A proline on a strand of the target, a bacterial GNAT family N-acetyltransferase, offered a small nonpolar platform amid the helices and loops of the binding site. A 114-residue nanobody was modelled against this surface and mutated step by step, each time from the best design so far. All structures and binding effects here are model predictions, and experiments might show something different.

Target sequence: MKQYRIDELRPKDHEEIKAYFEERFGSSQMEGVYWIPLDPDLLDEVQAAHAECQPFYFAVVLQPTTISFEFLIRTRNRVRCDCIRYANDAQRDSIIHFADSIFETLKILT

Starting nanobody: QVQLQESGGGLVQAGGSLRLSCAASGSISSNAMMGWYRQAPGKQREFVAISTRQSADYAGSVKGRFTISRDNAKNTVYLQMNSLEPEDTAVYYCNVWQRNVFYWGQGTQVTVSA

Predicted complex (target, then binder):
Amino acid sequence: MKQYRIDELRPKDHEEIKAYFEERFGSSQMEGVYWIPLDPDLLDEVQAAHAECQPFYFAVVLQPTTISFEFLIRTRNRVRCDCIRYANDAQRDSIIHFADSIFETLKILT
Amino acid sequence: QVQLQESGGGLVQAGGSLRLSCAASGSISSNAMMGWYRQAPGKQREFVAISTRQSADYAGSVKGRFTISRDNAKNTVYLQMNSLEPEDTAVYYCNVWQRNVFYWGQGTQVTVSA
Repeated sequence: MKQYRIDELRPKDHEEIKAYFEERFGSSQMEGVYWIPLDPDLLDEVQAAHAECQPFYFAVVLQPTTISFEFLIRTRNRVRCDCIRYANDAQRDSIIHFADSIFETLKILT
Repeated sequence: QVQLQESGGGLVQAGGSLRLSCAASGSISSNAMMGWYRQAPGKQREFVAISTRQSADYAGSVKGRFTISRDNAKNTVYLQMNSLEPEDTAVYYCNVWQRNVFYWGQGTQVTVSA
């Protein structure tokens, strides 16, 4: 799986999600893209060893009617590196839990 | 729970420096990230800097002028702000990121006069 995606957001849902992310992660840098710090307790062995690449992030892509939580783990400090890879099972479950807790907080039906 | 105590804000002339401090208490993971955000009047809160145990990342607007550092034994993060400009005027918030939760401080005012 490359992403956790929710379709058919209502305009109210989109507005509330955008406010939630901007308050906590700042204004989007491009095209509704937010960089979310990956839980540092969940770094894999390669990511933990690559101190110079930290922090690690996953992206959230917010569009008018969809939101996608990307499973590609990346860093701002490198374009190419072995530490840039898709989430393992624990990291993926954490990203999904992060998404679901936001939907519960904002009372968004999924 | 995590509680955050900020200090070091104040009034300074353009070109000057300030050093902000933030002590975290409570249940802090050894791998928690600690950082700084700011909010100017009439604007949204924006990222300034974040520190892991071993590395740091910065917003482009402050890179080269601001330095984040931390004392892991004291769970304290610092922001050294040099070459301050009036545009740096904001309430600065300390934060801790762990286990998919942000914890926020109360904020400290930084005012940079021309």

Numbering runs sequentially along each chain, not by an antibody scheme. That proline, target P37, lay against the nanobody's M33 in CDR1 and W97 in CDR3. CDR2 met the target loops carrying Q54, P55 and R76, while CDR3 and the framework covered the helical target residues R24 and F25.

The first step combined I50F and T52K in CDR2, and was expected to reduce affinity sharply. Binder I50 had only grazed target P37, P55 and Y57, whereas T52 had hydrogen-bonded to target Q54 and rested on P55. The variant could not be placed reliably. A long, charged lysine may have been a poor substitute for a compact hydrogen-bonding group, but neither mutation was tested alone.

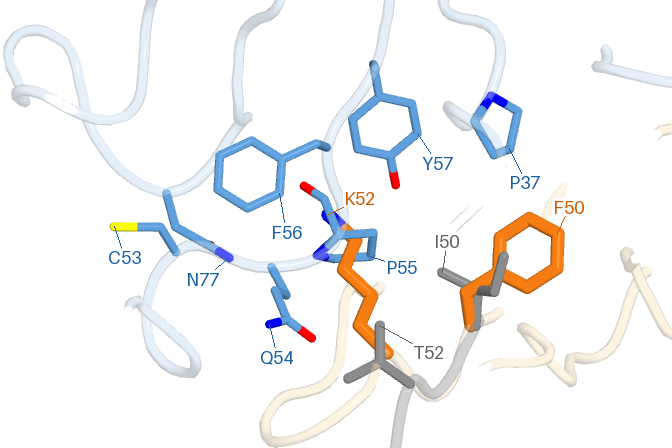
T52K and I50F near target P37, Q54, P55 and Y57, laid onto the earlier pose, with old side chains gray, new ones orange and target residues blue. Dashes in these pictures mark polar contacts in a single prediction; the description keeps to bonds found in a majority of the models.

Q54T, also in CDR2, was inferior by the score. The binder's glutamine had leaned on the helical target residue A51, while threonine only brushed A51 and the target's own Q54. Binder T52 also lost its hydrogen bond to target Q54. The shorter, branched side chain probably lacked the reach to support this edge.

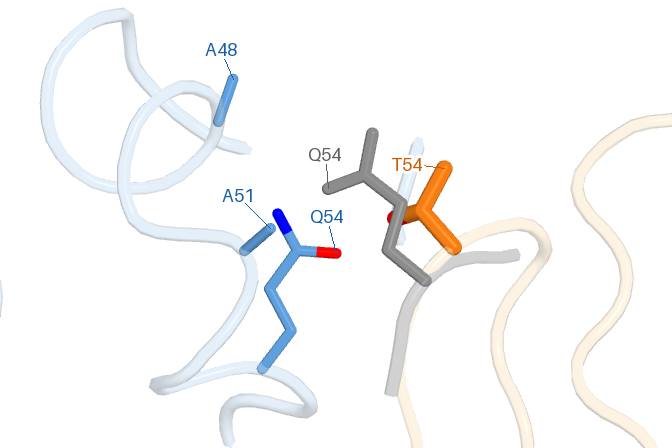
Q54T beside target A48, A51 and Q54.

Pairing S55T in CDR2 with R99N in CDR3 was expected to hurt. Binder S55 had lain against target Q54 and hydrogen-bonded to its backbone, and R99 had made only faint contact with target D39. With no dependable model of the variant, an extra methyl in a tight spot and the loss of positive charge near an acidic loop both remained possible causes.

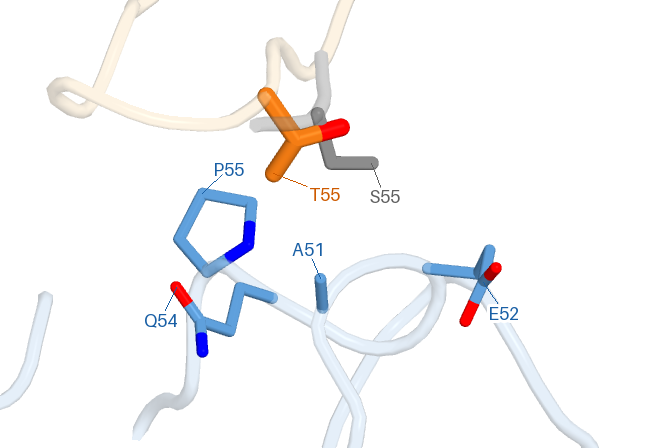
S55T near target A51, E52, Q54 and P55.

F102Y in CDR3 left the score essentially unchanged and was not kept. Tyrosine preserved the ring's contacts with target R24 and F25 and also reached P37. Elsewhere, binder W97 gained contact with target I36, while framework Q44 lost a hydrogen bond to target S27. The added hydroxyl seemed to be tolerated without being useful.

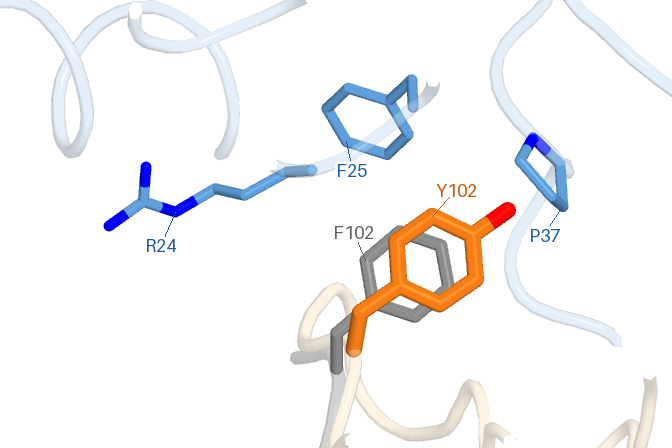
F102Y with target R24, F25 and P37.

The next step, M33F in CDR1 with S55G in CDR2, was far inferior by the score. Binder M33 had nestled among target P37, P40 and P55, and the variant had no trustworthy binding geometry. A rigid ring might fit those prolines less well than a flexible chain, although glycine also removed the serine's hydrogen bond.

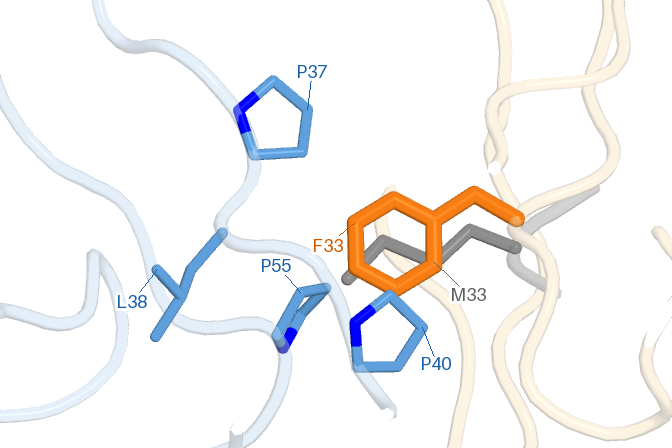
M33F among target P37, L38, P40 and P55.

S29T and A32L, both in CDR1, were expected to make little difference, and the starting design stayed in place. Binder residue 29 skimmed target D41 as either serine or threonine, and residue 32 had no consistent target contact in either form. The extra nonpolar bulk apparently found nothing to bury itself against.

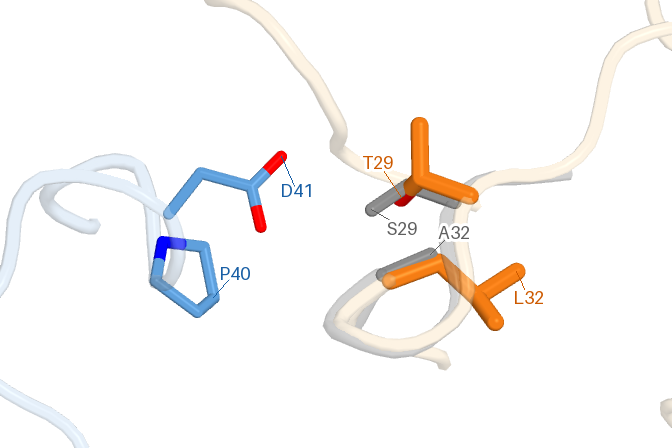
S29T and A32L near target P40 and D41.

Combining I50F in CDR2 with N100D in CDR3 was expected to reduce affinity. Binder N100 had hydrogen-bonded to target S94 and lain against F98, both helical residues. The variant's placement was uncertain. Aspartate keeps asparagine's shape but cannot donate a side-chain hydrogen bond, and its charge might be unwelcome near target D39. The phenylalanine could also have been responsible.

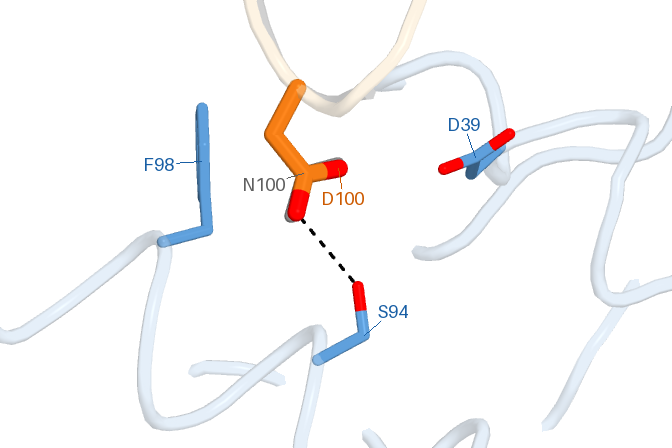
N100D near target D39, S94 and F98.

I50W in CDR2 together with R99K in CDR3 was expected to enhance affinity, and the pair became part of the best design so far. Tryptophan settled against target P37, which isoleucine had hardly reached. Lysine traded the arginine's glancing contact with target D39 for a salt bridge with D41. Binder W97 also gained target I36, while Q44 lost its bond to target S27.

Aromatic rings sit well against proline, and lysine complements an acidic loop, so either could have contributed. Room for tryptophan also suggested that size alone did not explain the results with I50F.

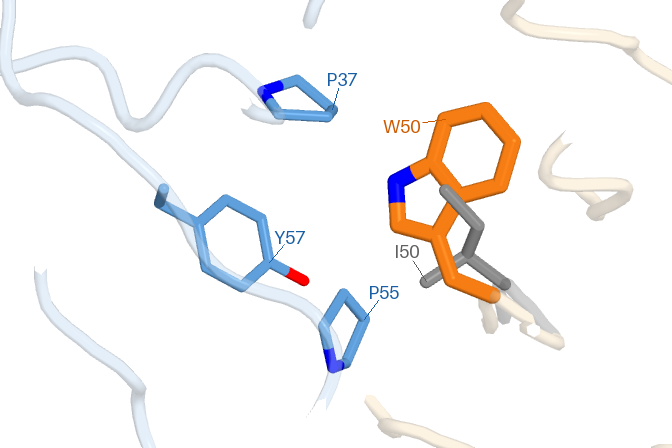
I50W with target P37, P55 and Y57.

On this background, M33V in CDR1 plus N100L in CDR3 was expected to hurt badly, and no convincing complex emerged. Valine may have been too short to span the three target prolines as methionine had. Leucine could not reproduce the hydrogen bonds from binder N100 to the side chain and backbone of target S94. Either loss might have mattered.

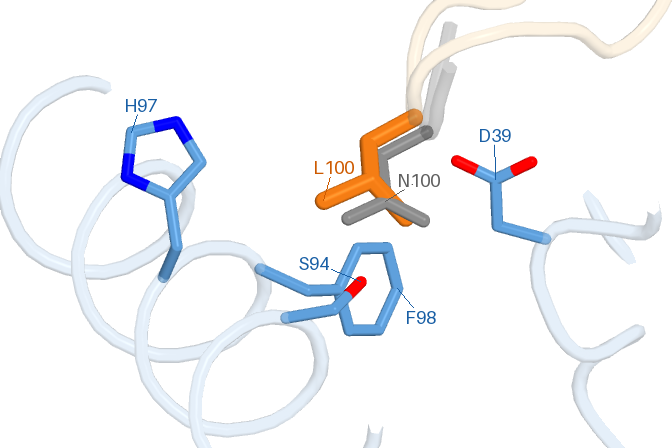
N100L near target D39, S94, H97 and F98.

M33L in CDR1 with S55G in CDR2 was superior by the score, and both mutations were carried forward. Leucine retained the contacts with target P37, P40 and P55. Serine had by then been hydrogen-bonding to the backbone of target A51 and resting on Q54, but glycine only skimmed the two. The binder's Q54 lost a hydrogen bond to the target's Q54, while the backbone of binder A56 gained one to target N77.

Glycine may have let CDR2 settle differently, or leucine may have fitted the prolines more snugly. Since S55G was tolerated here, M33F became the likelier culprit in their earlier pairing.

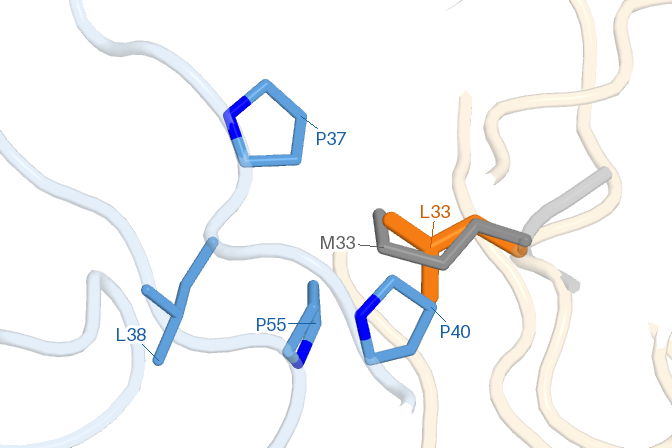
M33L among target P37, L38, P40 and P55.

The reversion L33M in CDR1, joined by N100R in CDR3, was expected to reduce affinity. Methionine touched the same three prolines. Arginine stayed against target F98 but exchanged the bonds to S94 for a hydrogen bond and close contact with H97. Binder A56 gained a backbone bond with target Q54, but binder S29, N31 and W97 lost their links to target D41, P40 and I36, respectively. The longer arginine may have shifted the interface, though the reversion could share the blame.

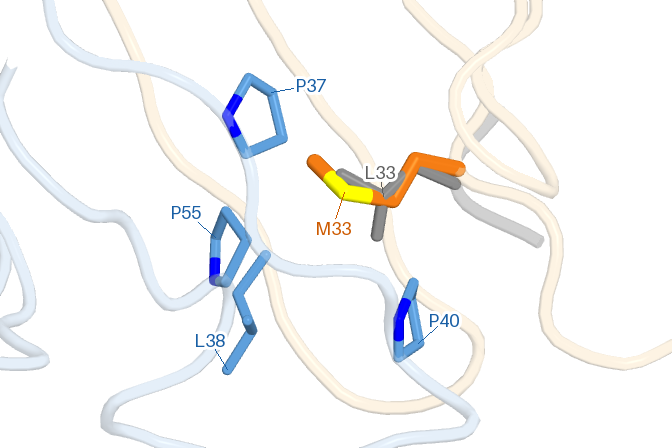
L33M among target P37, L38, P40 and P55.

A56E in CDR2 and F102W in CDR3 together were far inferior by the score. Binder residue 56 lost its backbone hydrogen bond to target N77, and the glutamate made only slight contact with target Q54 and P55. Tryptophan still lay on target R24 and F25, and binder Q44 gained a bond to target E22. A bulky charge without a partner may have disturbed CDR2.

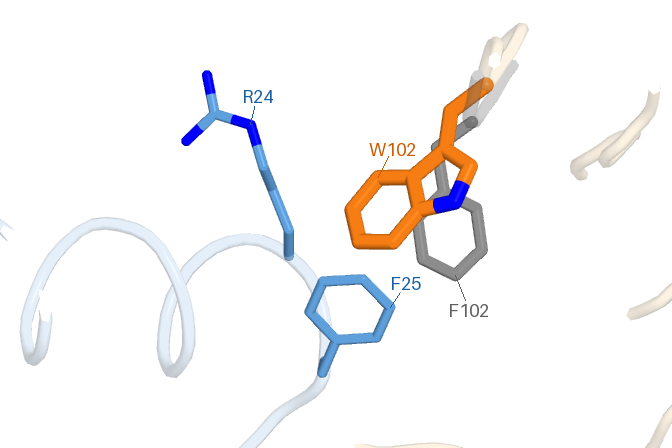
F102W beside target R24 and F25.

F102W by itself was expected to hurt. This time the tryptophan kept target F25 but lost R24, and the bond from binder A56 to target N77 disappeared even with alanine in place. The double ring was probably too bulky for this spot. The milder setback suggested that A56E had added a cost of its own in the previous step.

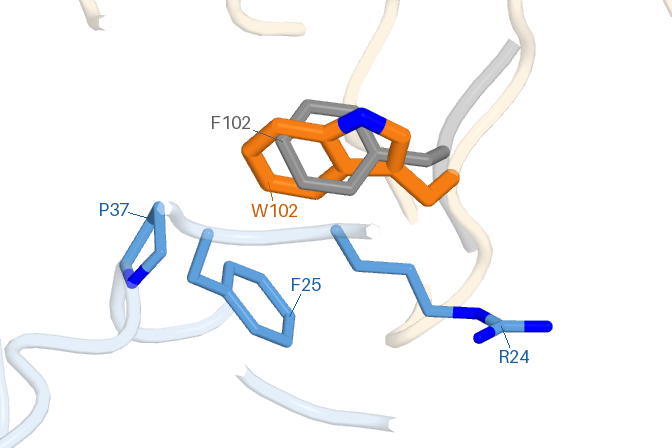
F102W with target R24, F25 and P37.

D57V in CDR2 with F102L in CDR3 was about level by the score and was not adopted. Binder D57 had formed a salt bridge with target R76 and a hydrogen bond to target Y57, and valine kept only its contact with P55. Leucine covered target R24 and F25 as phenylalanine had. Binder L33, T52 and A56 also lost links to target P40, Q54 and N77, respectively. The contacts did not explain why so many losses cost so little, though a benefit from leucine could have masked them.

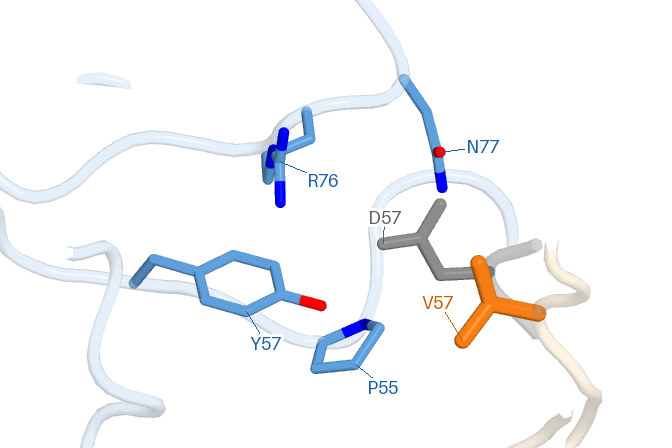
D57V near target P55, Y57, R76 and N77.

When L33M in CDR1 was paired with D57Y in CDR2, the predicted affinity fell steeply, and the binding geometry became unreliable. Methionine had fitted the prolines in earlier designs, which cast more suspicion on the tyrosine. Because valine had given up the salt bridge with target R76 without a net penalty, crowding by the ring seemed more plausible than the lost charge alone.

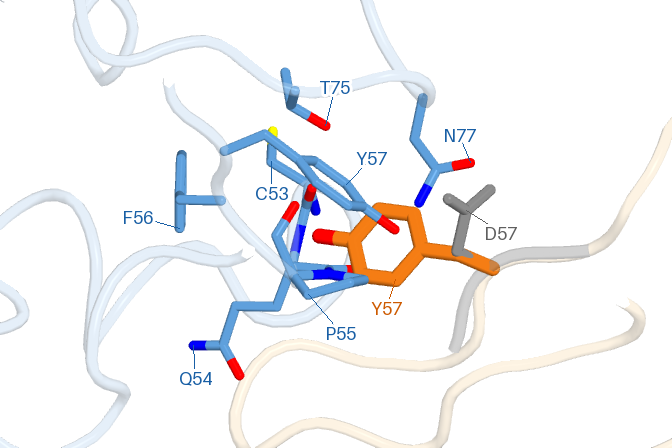
D57Y near target Q54, P55, Y57 and N77, laid onto the earlier pose.

The single CDR2 mutation A56P was expected to hurt severely. Alanine's backbone had hydrogen-bonded to target N77, whereas the proline variant found no well-defined position on the target. Proline lacks a backbone NH and restricts the chain's angles, so it may have distorted the loop beside binder G55.

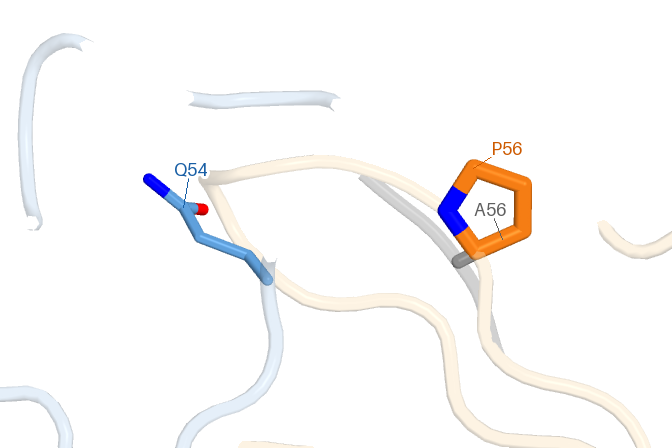
A56P near target Q54, laid onto the earlier pose.

N31D and L33F, both in CDR1, were expected to reduce affinity greatly. Binder N31 had rested on target P40 and hydrogen-bonded to D41, and L33 had spanned the three prolines. The variant could not be modelled with confidence, but aspartate would have faced a like charge at target D41. Phenylalanine at binder position 33 was again part of a large setback, without being isolated as its cause.

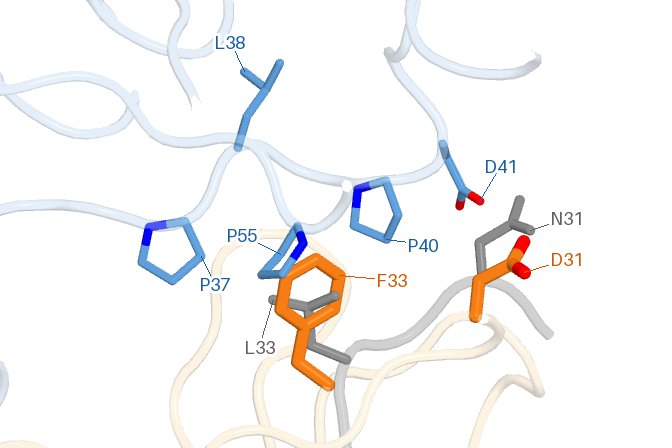
L33F and N31D near target P37, P40, D41 and P55.

F102M in CDR3 was expected to help, and it was kept. Methionine stayed against target F25 while giving up R24, and binder W50 gained contact with target Y57. Tryptophan had also lost R24 and fared worse, so that loss did not explain the outcome. A slim, flexible chain may have accommodated F25 while letting the rest of the nanobody seat more closely.

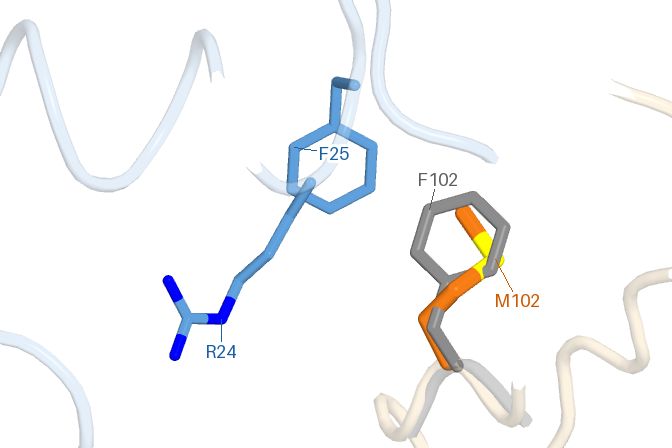
F102M beside target R24 and F25.

The best design overall carried M33L, I50W, S55G, R99K and F102M. It was far superior to the start by the score, and its interface was predicted with confidence.

Final nanobody: QVQLQESGGGLVQAGGSLRLSCAASGSISSNALMGWYRQAPGKQREFVAWSTRQGADYAGSVKGRFTISRDNAKNTVYLQMNSLEPEDTAVYYCNVWQKNVMYWGQGTQVTVSA

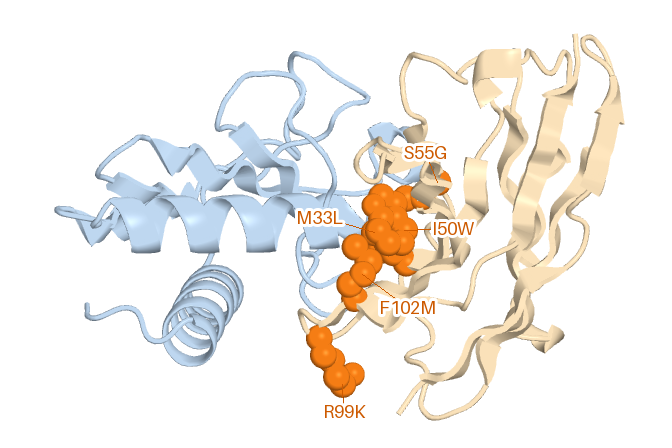
The whole final complex, with the target pale blue, the binder pale orange and side chains that differ from the start as orange spheres.

For this target, the predictions favored nonpolar cover around P37. Leucine at binder position 33 spanned target P37, P40 and P55, W50 met target P37 and Y57, and the unchanged W97 touched target F25, I36, P37 and F98. Against target F25, position 102 did best with flexible methionine, alongside framework Y37.

Around that center, the favored designs had polar partners: binder N31 and K99 for target D41, N100 for target S94, and T52 for target Q54. Binder D57 paired with target R76, although it appeared replaceable by valine in one combination. CDR2 did best with glutamine at 54 and small residues at 55 and 56, where the backbone could reach target N77.

The clearest things to avoid, each tested alone, were threonine at binder position 54, proline at 56 and tryptophan at 102. With less certainty, because they came in pairs, the predictions also disfavored phenylalanine or valine at 33, phenylalanine at 50, lysine at 52, tyrosine at 57, acidic residues at 31 or 56, and aspartate, leucine or arginine in place of N100.